Student: The starting design is a nanobody against the Ig-like V-type domain of rat CD8 alpha, a T-cell surface glycoprotein.

The target is: QLQLSPKKVDAEIGQEVKLTCEVLRDTSQGCSWLFRNSSSELLQPTFIIYVSSSRSKLNDILDPNLFSARKENNKYILTLSKFSTKNQGYYFCSITSNSVMYFS

The starting design is: QLQLQESGPGLVKPSETLSLTCTVSGGSISALFYAWGWIRQPPGKGLEWIGHIFELGLAFYNPSLENRVTISVDTSKNQFSLKLSSVTAADTAVYYCARLDLLKSKFDHRGQGTLVTVSS

Modelled complex:
């Protein structure tokens, strides 16, 4: 059981954005955040970051100053420190179900 | 060391379903930071991404194929599979299974490939 918030974000360039996946039963499992770019290309989703209570692991090709994540109790929070048009698209968290977020 | 091996019929009749299995050895399909994918190369053409699946069942597909394709994972057998329905001669290709390294965003291992011919 999984609850995403927000379901949609209208972010300004340079804005900090936080996305939350909340698991309605506490678990020791981690969460993987994934991203699918909305700009026209039929690209496979990109792994962003894995986060658990004890660790996080960012995709080696991504900037750690721009992407971070943490677990607070039953919430897994992805932070984009400075939104840009390259971040526009659909975000997924992967624990037990598919979840979709999109930016404009 | 990690090995991926495709198996399945090499000949499929038009309108039927192409079905392939990839067996993973020397590593676990449940390992963190990997996804498991299928790619193909039609005769005289470049490689085409079909899709990939995460161990927990989340799958992503090439939109040009997504209404006909299903990728599945069976962690108990350390295998993942491809089903492509309603095949035509255009689906004739060498099919490869592959491992996607999520941290580097690239496929780092690929099977030898298996030719599948769609023919009457």
């Amino acid at each position: 059981q999984l609850q995403l918030s927000p379901k949609k974000v209208d972010a300004e360039i340079g804005q900090e954005v936080k996305l939350t996946c909340e698991v309605l039963r506490d678990t020791s499992q981690g969460c993987s955040w994934l991203f699918r770019n909305s700009s026209s290309e039929l690209l496979q989703p990109t792994f962003i970051i894995y986060v658990s209570s004890s660790r996080s692991k960012l995709n080696d090709i991504l900037d750690p100053n721009l992407f971070s994540a943490r677990k607070e109790n039953n919430k897994y929070i992805l932070t984009l420190s400075k939104f840009s048009t390259k971040n526009q698209g659909y975000y997924f968290c992967s624990i037990t179900s598919n979840s979709v977020m999109y930016f404009s | 060391q990690l090995q991926l091996q495709e198996s399945g019929p090499g000949l499929v009749k038009p309108s039927e379903t192409l079905s392939l299995t990839c067996t993973v050895s020397g590593g676990s399909i449940s390992a963190l930071f990997y996804a498991w994918g299928w790619i193909r190369q039609p005769p005289g053409k470049g490689l085409e991404w079909i899709g990939h699946i995460f161990e927990l069942g989340l799958a992503f597909y090439n939109p040009s194929l997504e209404n006909r394709v299903t990728i599945s994972v069976d962690t108990s057998k350390n295998q993942f599979s491809l089903k492509l329905s309603s095949v035509t001669a255009a689906d004739t290709a060498v099919y490869y299974c592959a491992r996607l390294d999520l941290l580097k965003s690239k496929f780092d291992h690929r099977g030898q490939g298996t030719l599948v011919t769609v023919s009457s």

Numbering each chain sequentially, without an antibody scheme, how does the binder sit?

Tutor: Every structure and effect here is computed, from a predicted complex and its interface score, and none is confirmed by experiment. In the binder's CDR1 loop, F33 rests against target F47, Y50 and K57. In CDR2, F54 meets target L34, while F60 covers target L34, P45 and F92. Binder H52 and framework W49 both lean on target Q44.

In CDR3, L102 and L103 lie against target F47. The same loop hydrogen-bonds to target N59 and D60, and its K104 forms a salt bridge with that aspartate.

Student: What comes of L to V at position 100? This CDR3 leucine has no consistent contact with the target.

Tutor: The variant scores above the start and becomes the best design so far. Valine makes no consistent contact either, so the contacts don't explain the gain. A smaller, beta-branched residue might influence how the loop sits.

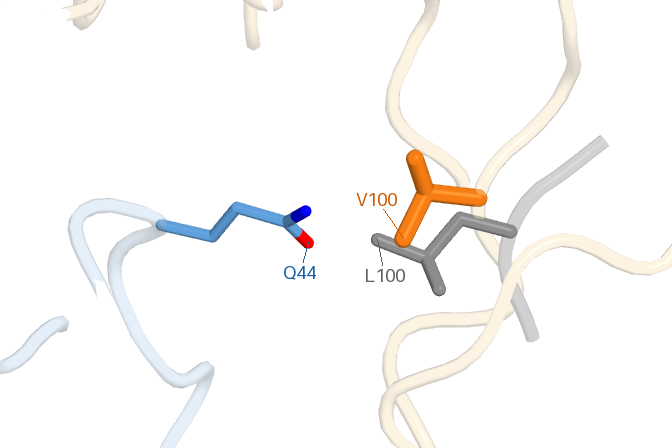
L to V at position 100 near target Q44, with the old side chain gray, the new one orange and target residues blue. Dashes in these pictures mark polar contacts in a single prediction; the text follows the consensus of the predictions, so the two can differ.

Student: With V100 in place, what about F to G at position 33, where the ring touches target F47, Y50 and K57?

Tutor: The modelled interface deteriorates sharply, and the binder can no longer be placed with confidence. Glycine removes the whole ring and frees the backbone, probably depriving CDR1 of its anchor on an aromatic patch.

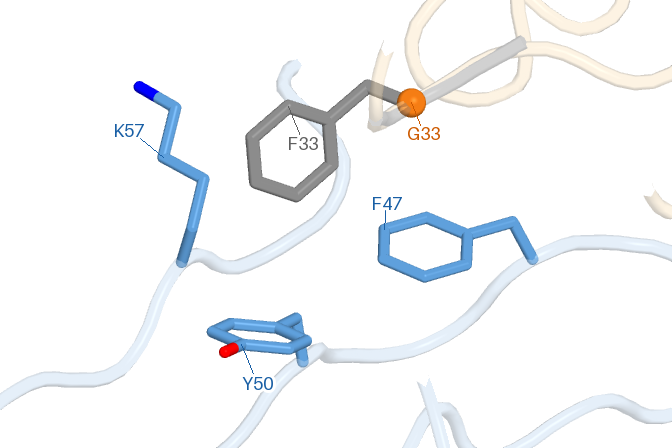
F to G at position 33, overlaid on the earlier pose, with target F47, Y50 and K57.

Student: And L to H at position 102? The leucine contacts target F47, with a backbone hydrogen bond to target N59.

Tutor: That scores far below the best design so far. No reliable pose emerges. Histidine is flatter and more polar than leucine, and likely suits this hydrophobic contact poorly.

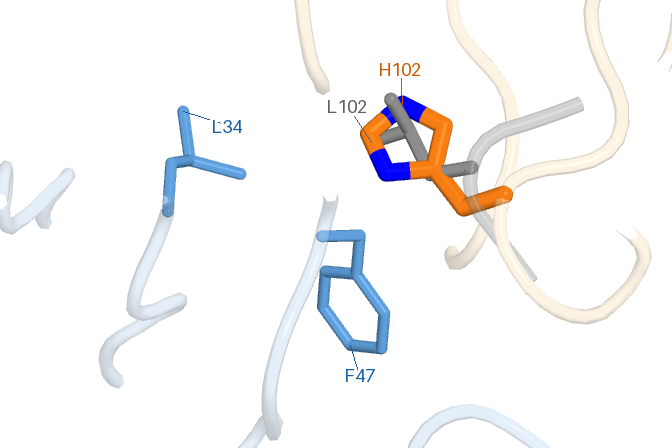
L to H at position 102, beside target L34 and F47.

Student: In CDR2, L58 only grazes target L34 and S94. How does L to Y at position 58 fare?

Tutor: It is far inferior by the score, and the predicted placement becomes uncertain. The leucine's light contacts don't explain so large a loss, though there may simply be no room for a tyrosine ring.

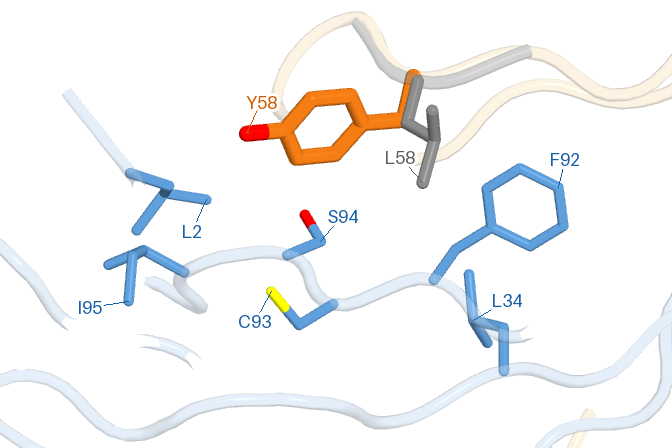
L to Y at position 58, overlaid on the earlier pose, near target L34, F92 and S94.

Student: Suppose two edits come together: E to D at position 55 in CDR2, and F to Y at position 107 in CDR3. The glutamate rests on target T96, and the phenylalanine brushes target Q44.

Tutor: The modelled interface improves, and both edits are carried forward. Binder D55 still meets T96, and now also touches and hydrogen-bonds to target S94, while Y107 only brushes Q44. The shorter acid may put its carboxylate at a better distance from the serine hydroxyl, but neither edit can be credited alone.

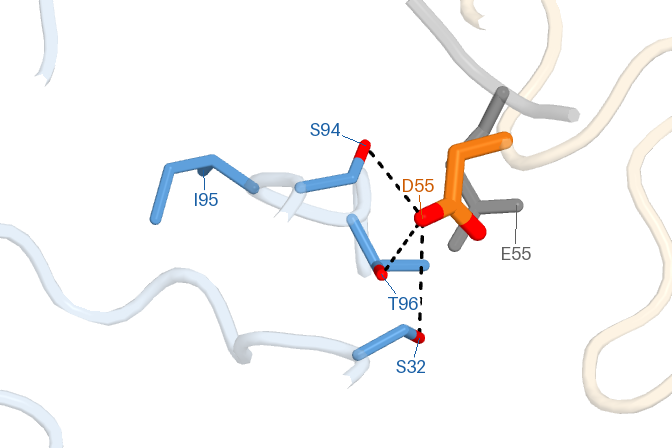
E to D at position 55, with target S32, S94, I95 and T96.

Student: What happens with L to H at position 103? That leucine lies against target F47 and K57, and its backbone hydrogen-bonds to the backbone of target D60.

Tutor: The score falls far below that of the best design so far, and the prediction settles on no trustworthy arrangement. Leucine probably fits the target's ring and the lysine's hydrocarbon stem in a way that histidine cannot.

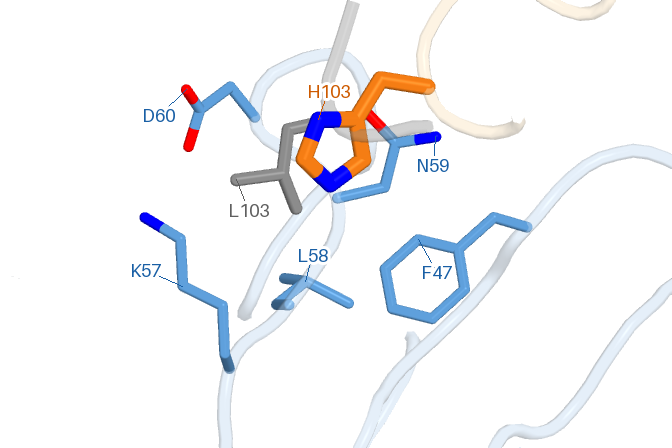
L to H at position 103, with target F47 and K57 through D60.

Student: How about L to F at position 32 together with Y to L at position 107? The CDR1 leucine skims target R55 and T96, and the tyrosine skims target Q44.

Tutor: The score is about level, so neither edit is kept. Binder F32 reaches target N98 and F103 and makes a backbone-to-backbone hydrogen bond with target Y102. Binder F33 also picks up target F103, while L107 has no lasting contact. Either the edits offset each other or neither matters much.

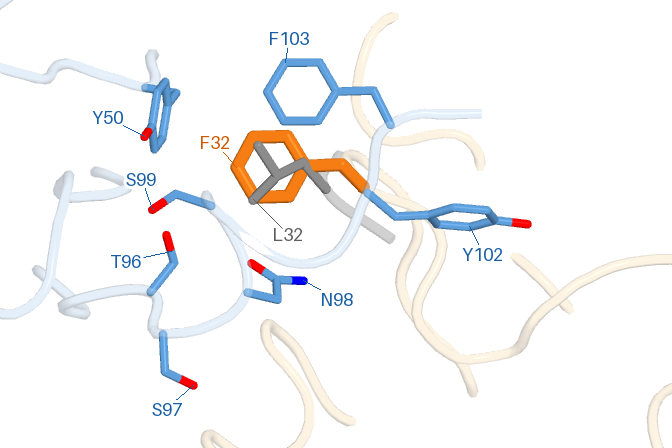
L to F at position 32, with target residues including N98, Y102 and F103.

Student: Then what does L to F at position 32 do alone, starting from those same faint contacts?

Tutor: Again the score is essentially unchanged, and leucine stays. This time the ring lies on target Y50. Finding different partners without a gain suggests it has no strongly preferred site. Comparing the two variants also suggests that binder position 107 needs no ring, at least alongside F32.

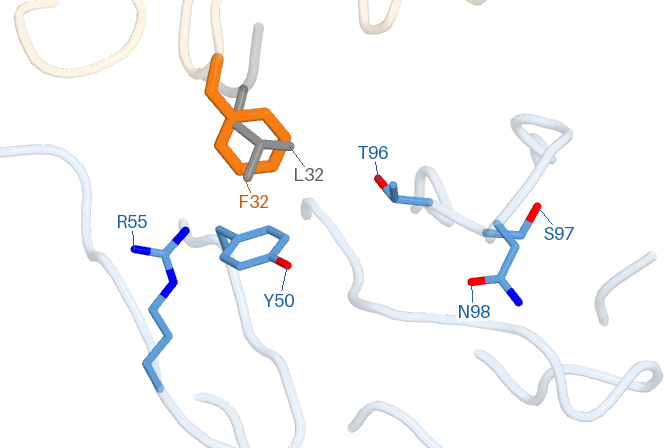
L to F at position 32, with target residues including Y50, R55 and T96.

Student: Binder F54 now touches target L34 and P45. What about F to W at position 54?

Tutor: The variant is inferior by the score. Tryptophan keeps those partners and adds target T46 and F47, but binder W49 loses its contact with target P45. The larger ring may gain its reach by disturbing the packing nearby.

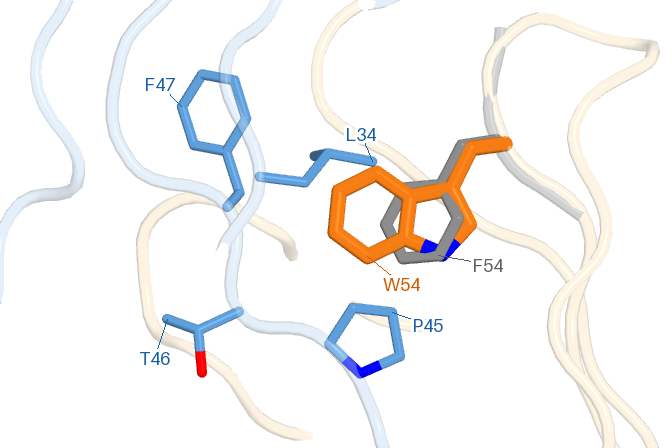
F to W at position 54, with target L34, P45, T46 and F47.

Student: And L to V at position 102, where leucine has its contact with target F47 and its backbone bond to N59?

Tutor: It scores below the best design so far. Both interactions survive, and binder L58 gains contact with target S94, so the contacts offer no clear explanation. Considering histidine too, I would infer that this site prefers leucine's length and shape as well as its hydrophobicity.

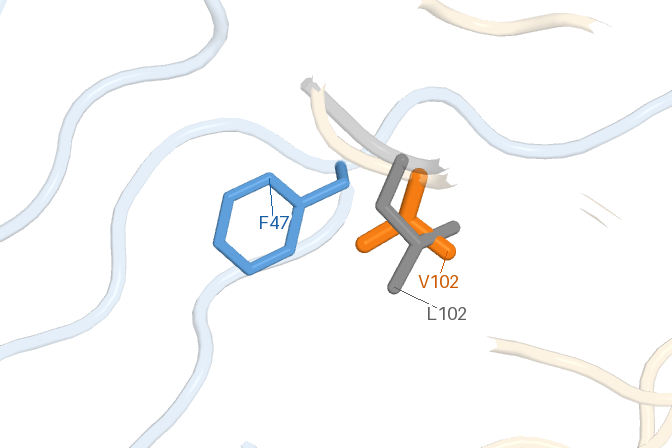
L to V at position 102, beside target F47.

Student: In CDR2, H52 leans on target Q44. What follows from H to T at position 52?

Tutor: This variant is superior by the score and becomes the best design so far. Threonine keeps the contact and adds a hydrogen bond to Q44. Binder V100 now reaches Q44 too, binder W49 gains target L42, and binder P63 trades target L43 for E41. A small hydroxyl-bearing residue plausibly pairs with the glutamine's amide while letting its neighbours settle around that target loop.

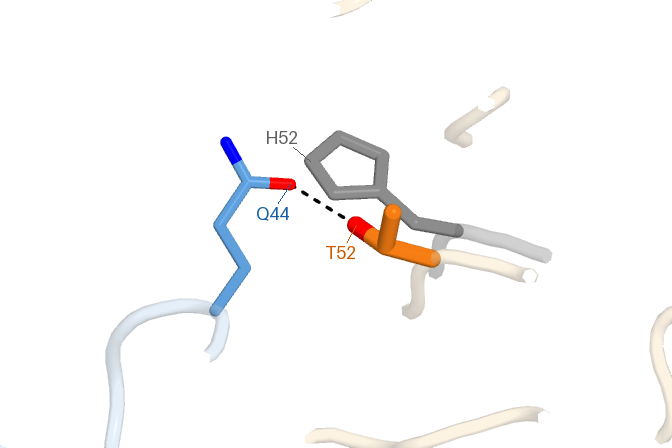
H to T at position 52, beside target Q44.

Student: Building on T52, what about S to G at position 30? This CDR1 serine makes no regular contact with the target.

Tutor: The modelled interface is neither better nor worse to speak of, so serine remains. Glycine grazes target V100, and binder D55 gains some packing against target S94. The serine side chain probably contributes little.

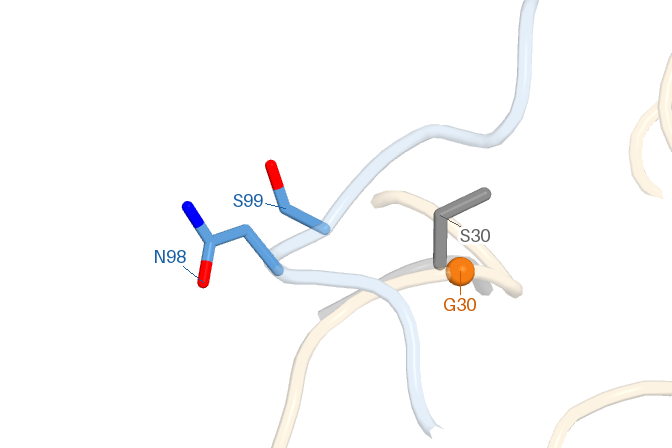
S to G at position 30, near target N98 and S99.

Student: How does F to H at position 54 do, replacing the ring that sits on target L34 and P45?

Tutor: The modelled interface deteriorates. Histidine holds L34 but loses P45, while binder P63 and V100 lose target E41 and Q44, respectively. Since a larger ring and a smaller, polar one both score lower, phenylalanine seems to match this patch in size and chemistry.

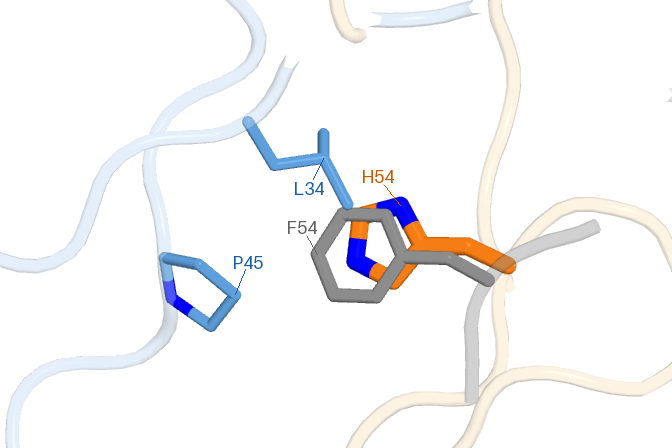
F to H at position 54, with target L34 and P45.

Student: Binder D55 hydrogen-bonds to target S94 and rests on T96. What about D to H at position 55?

Tutor: That scores below the best design so far. Histidine keeps T96 but bonds to target S32 in place of S94. Elsewhere, binder L32 gains target Y50 and binder W49 bonds to target Q44, but W49 loses target L42, P63 loses target E41, and binder Y61 loses its backbone bond to target R36. A short acid may suit this spot because it reaches S94 without shifting the binder.

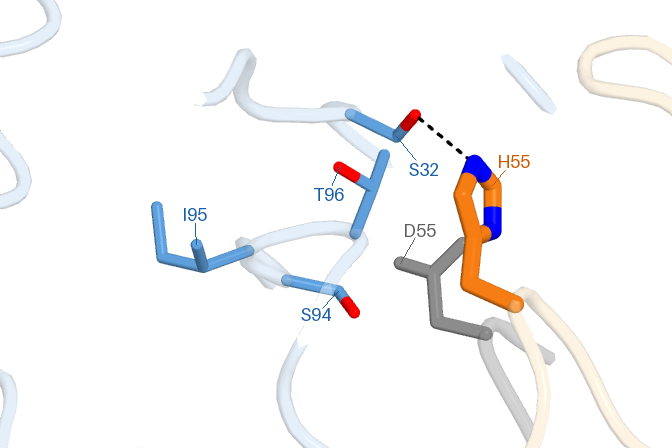
D to H at position 55, with target S32, S94, I95 and T96.

Student: And F to S at position 60, where the ring covers target L34, P45 and F92?

Tutor: By the score, it is greatly inferior. Of those partners serine retains only P45. The binder's contacts also rearrange, with losses at target R36, E41 and L42 and gains at L43 and Q44. Most likely a small polar side chain leaves the hydrophobic patch uncovered.

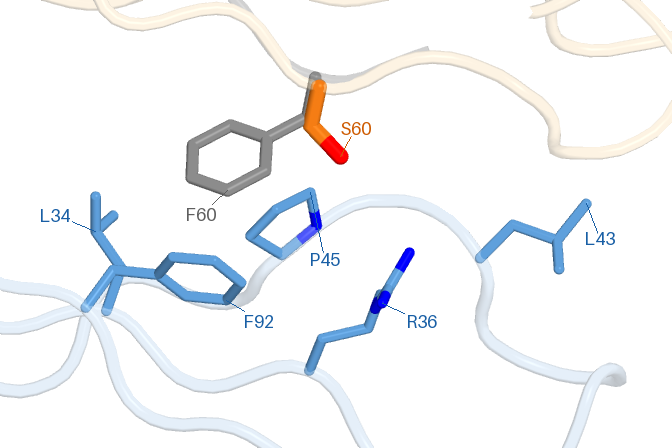
F to S at position 60, with target L34, R36, L43, P45 and F92.

Student: In CDR3, S105 hydrogen-bonds to target N59. What does S to Y at position 105 bring?

Tutor: Here the modelled interface deteriorates. Tyrosine gives up N59, lies against target Q44 and T46, and bonds to the Q44 backbone. Binder L32 gains target Y50, but binder W49, Y61 and P63 lose target P45, R36 and E41, respectively. The bulky ring apparently disrupts more than it adds.

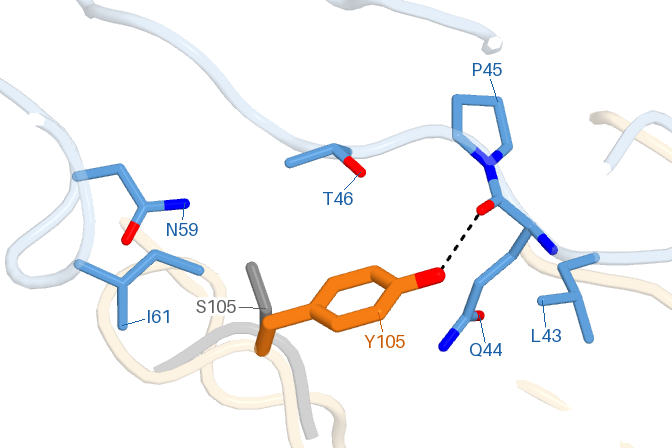
S to Y at position 105, with target residues including Q44, T46 and N59.

Student: What about L to W at position 103, where leucine meets target F47 and K57 and shares a backbone bond with D60?

Tutor: It scores far below the best design so far. Tryptophan preserves all that and adds target L58 and N59, yet binder F33 loses target F47 and K57, and binder V100 loses target Q44. The indole probably crowds F33 off their shared patch. As with histidine, a ring seems a poor substitute for leucine here.

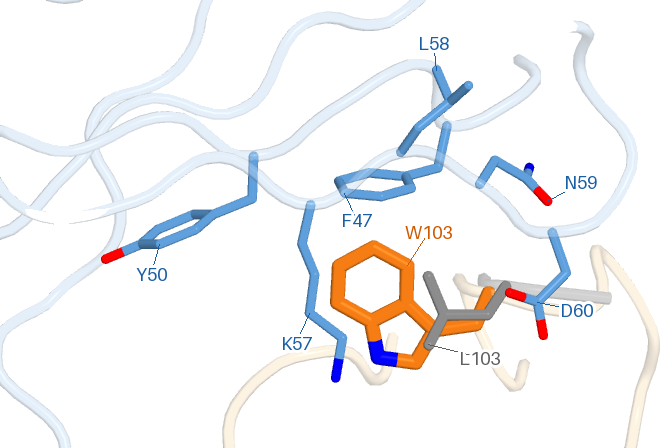
L to W at position 103, with target F47, Y50 and K57 through D60.

Student: Which design is best overall?

Tutor: The one combining H to T at position 52, E to D at position 55, L to V at position 100 and F to Y at position 107. It scores far above the start, and its interface is predicted with confidence.

Its sequence is: QLQLQESGPGLVKPSETLSLTCTVSGGSISALFYAWGWIRQPPGKGLEWIGTIFDLGLAFYNPSLENRVTISVDTSKNQFSLKLSSVTAADTAVYYCARVDLLKSKYDHRGQGTLVTVSS

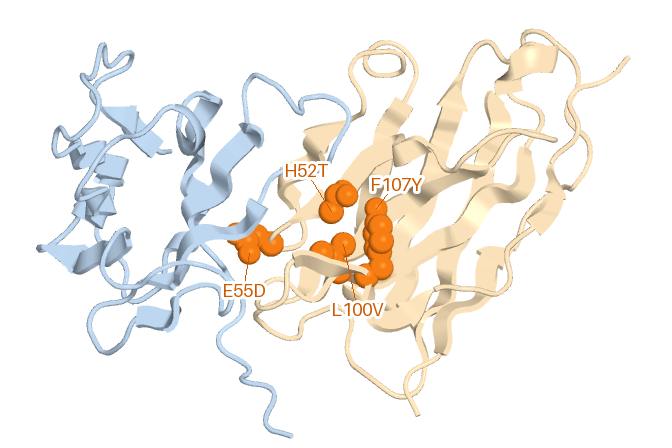
The whole final complex, with the target pale blue, the binder pale orange and side chains that differ from the start as orange spheres.

Student: So what does this target want from a binder?

Tutor: The predictions favor closely fitted hydrophobic side chains on two patches. Around target F47, that means an aromatic F33 and leucines at binder positions 102 and 103. Around target L34 and P45, it means phenylalanines at binder positions 54 and 60.

Beside those patches they favor short polar residues: binder T52 for target Q44, S105 for target N59, and probably D55 for target S94, although its gain comes in a paired edit. Binder W49 along target L42 to P45 and the K104 salt bridge to target D60 complete the modelled interface, but no variant tests them. Binder positions 30, 32 and 107 appear more tolerant.

The predictions argue against shrinking the hydrophobic anchors or making them polar, and against adding bulk at binder positions 54, 55, 58, 103 or 105. A larger side chain can touch more of this target and still score lower, so check what its neighbours lose.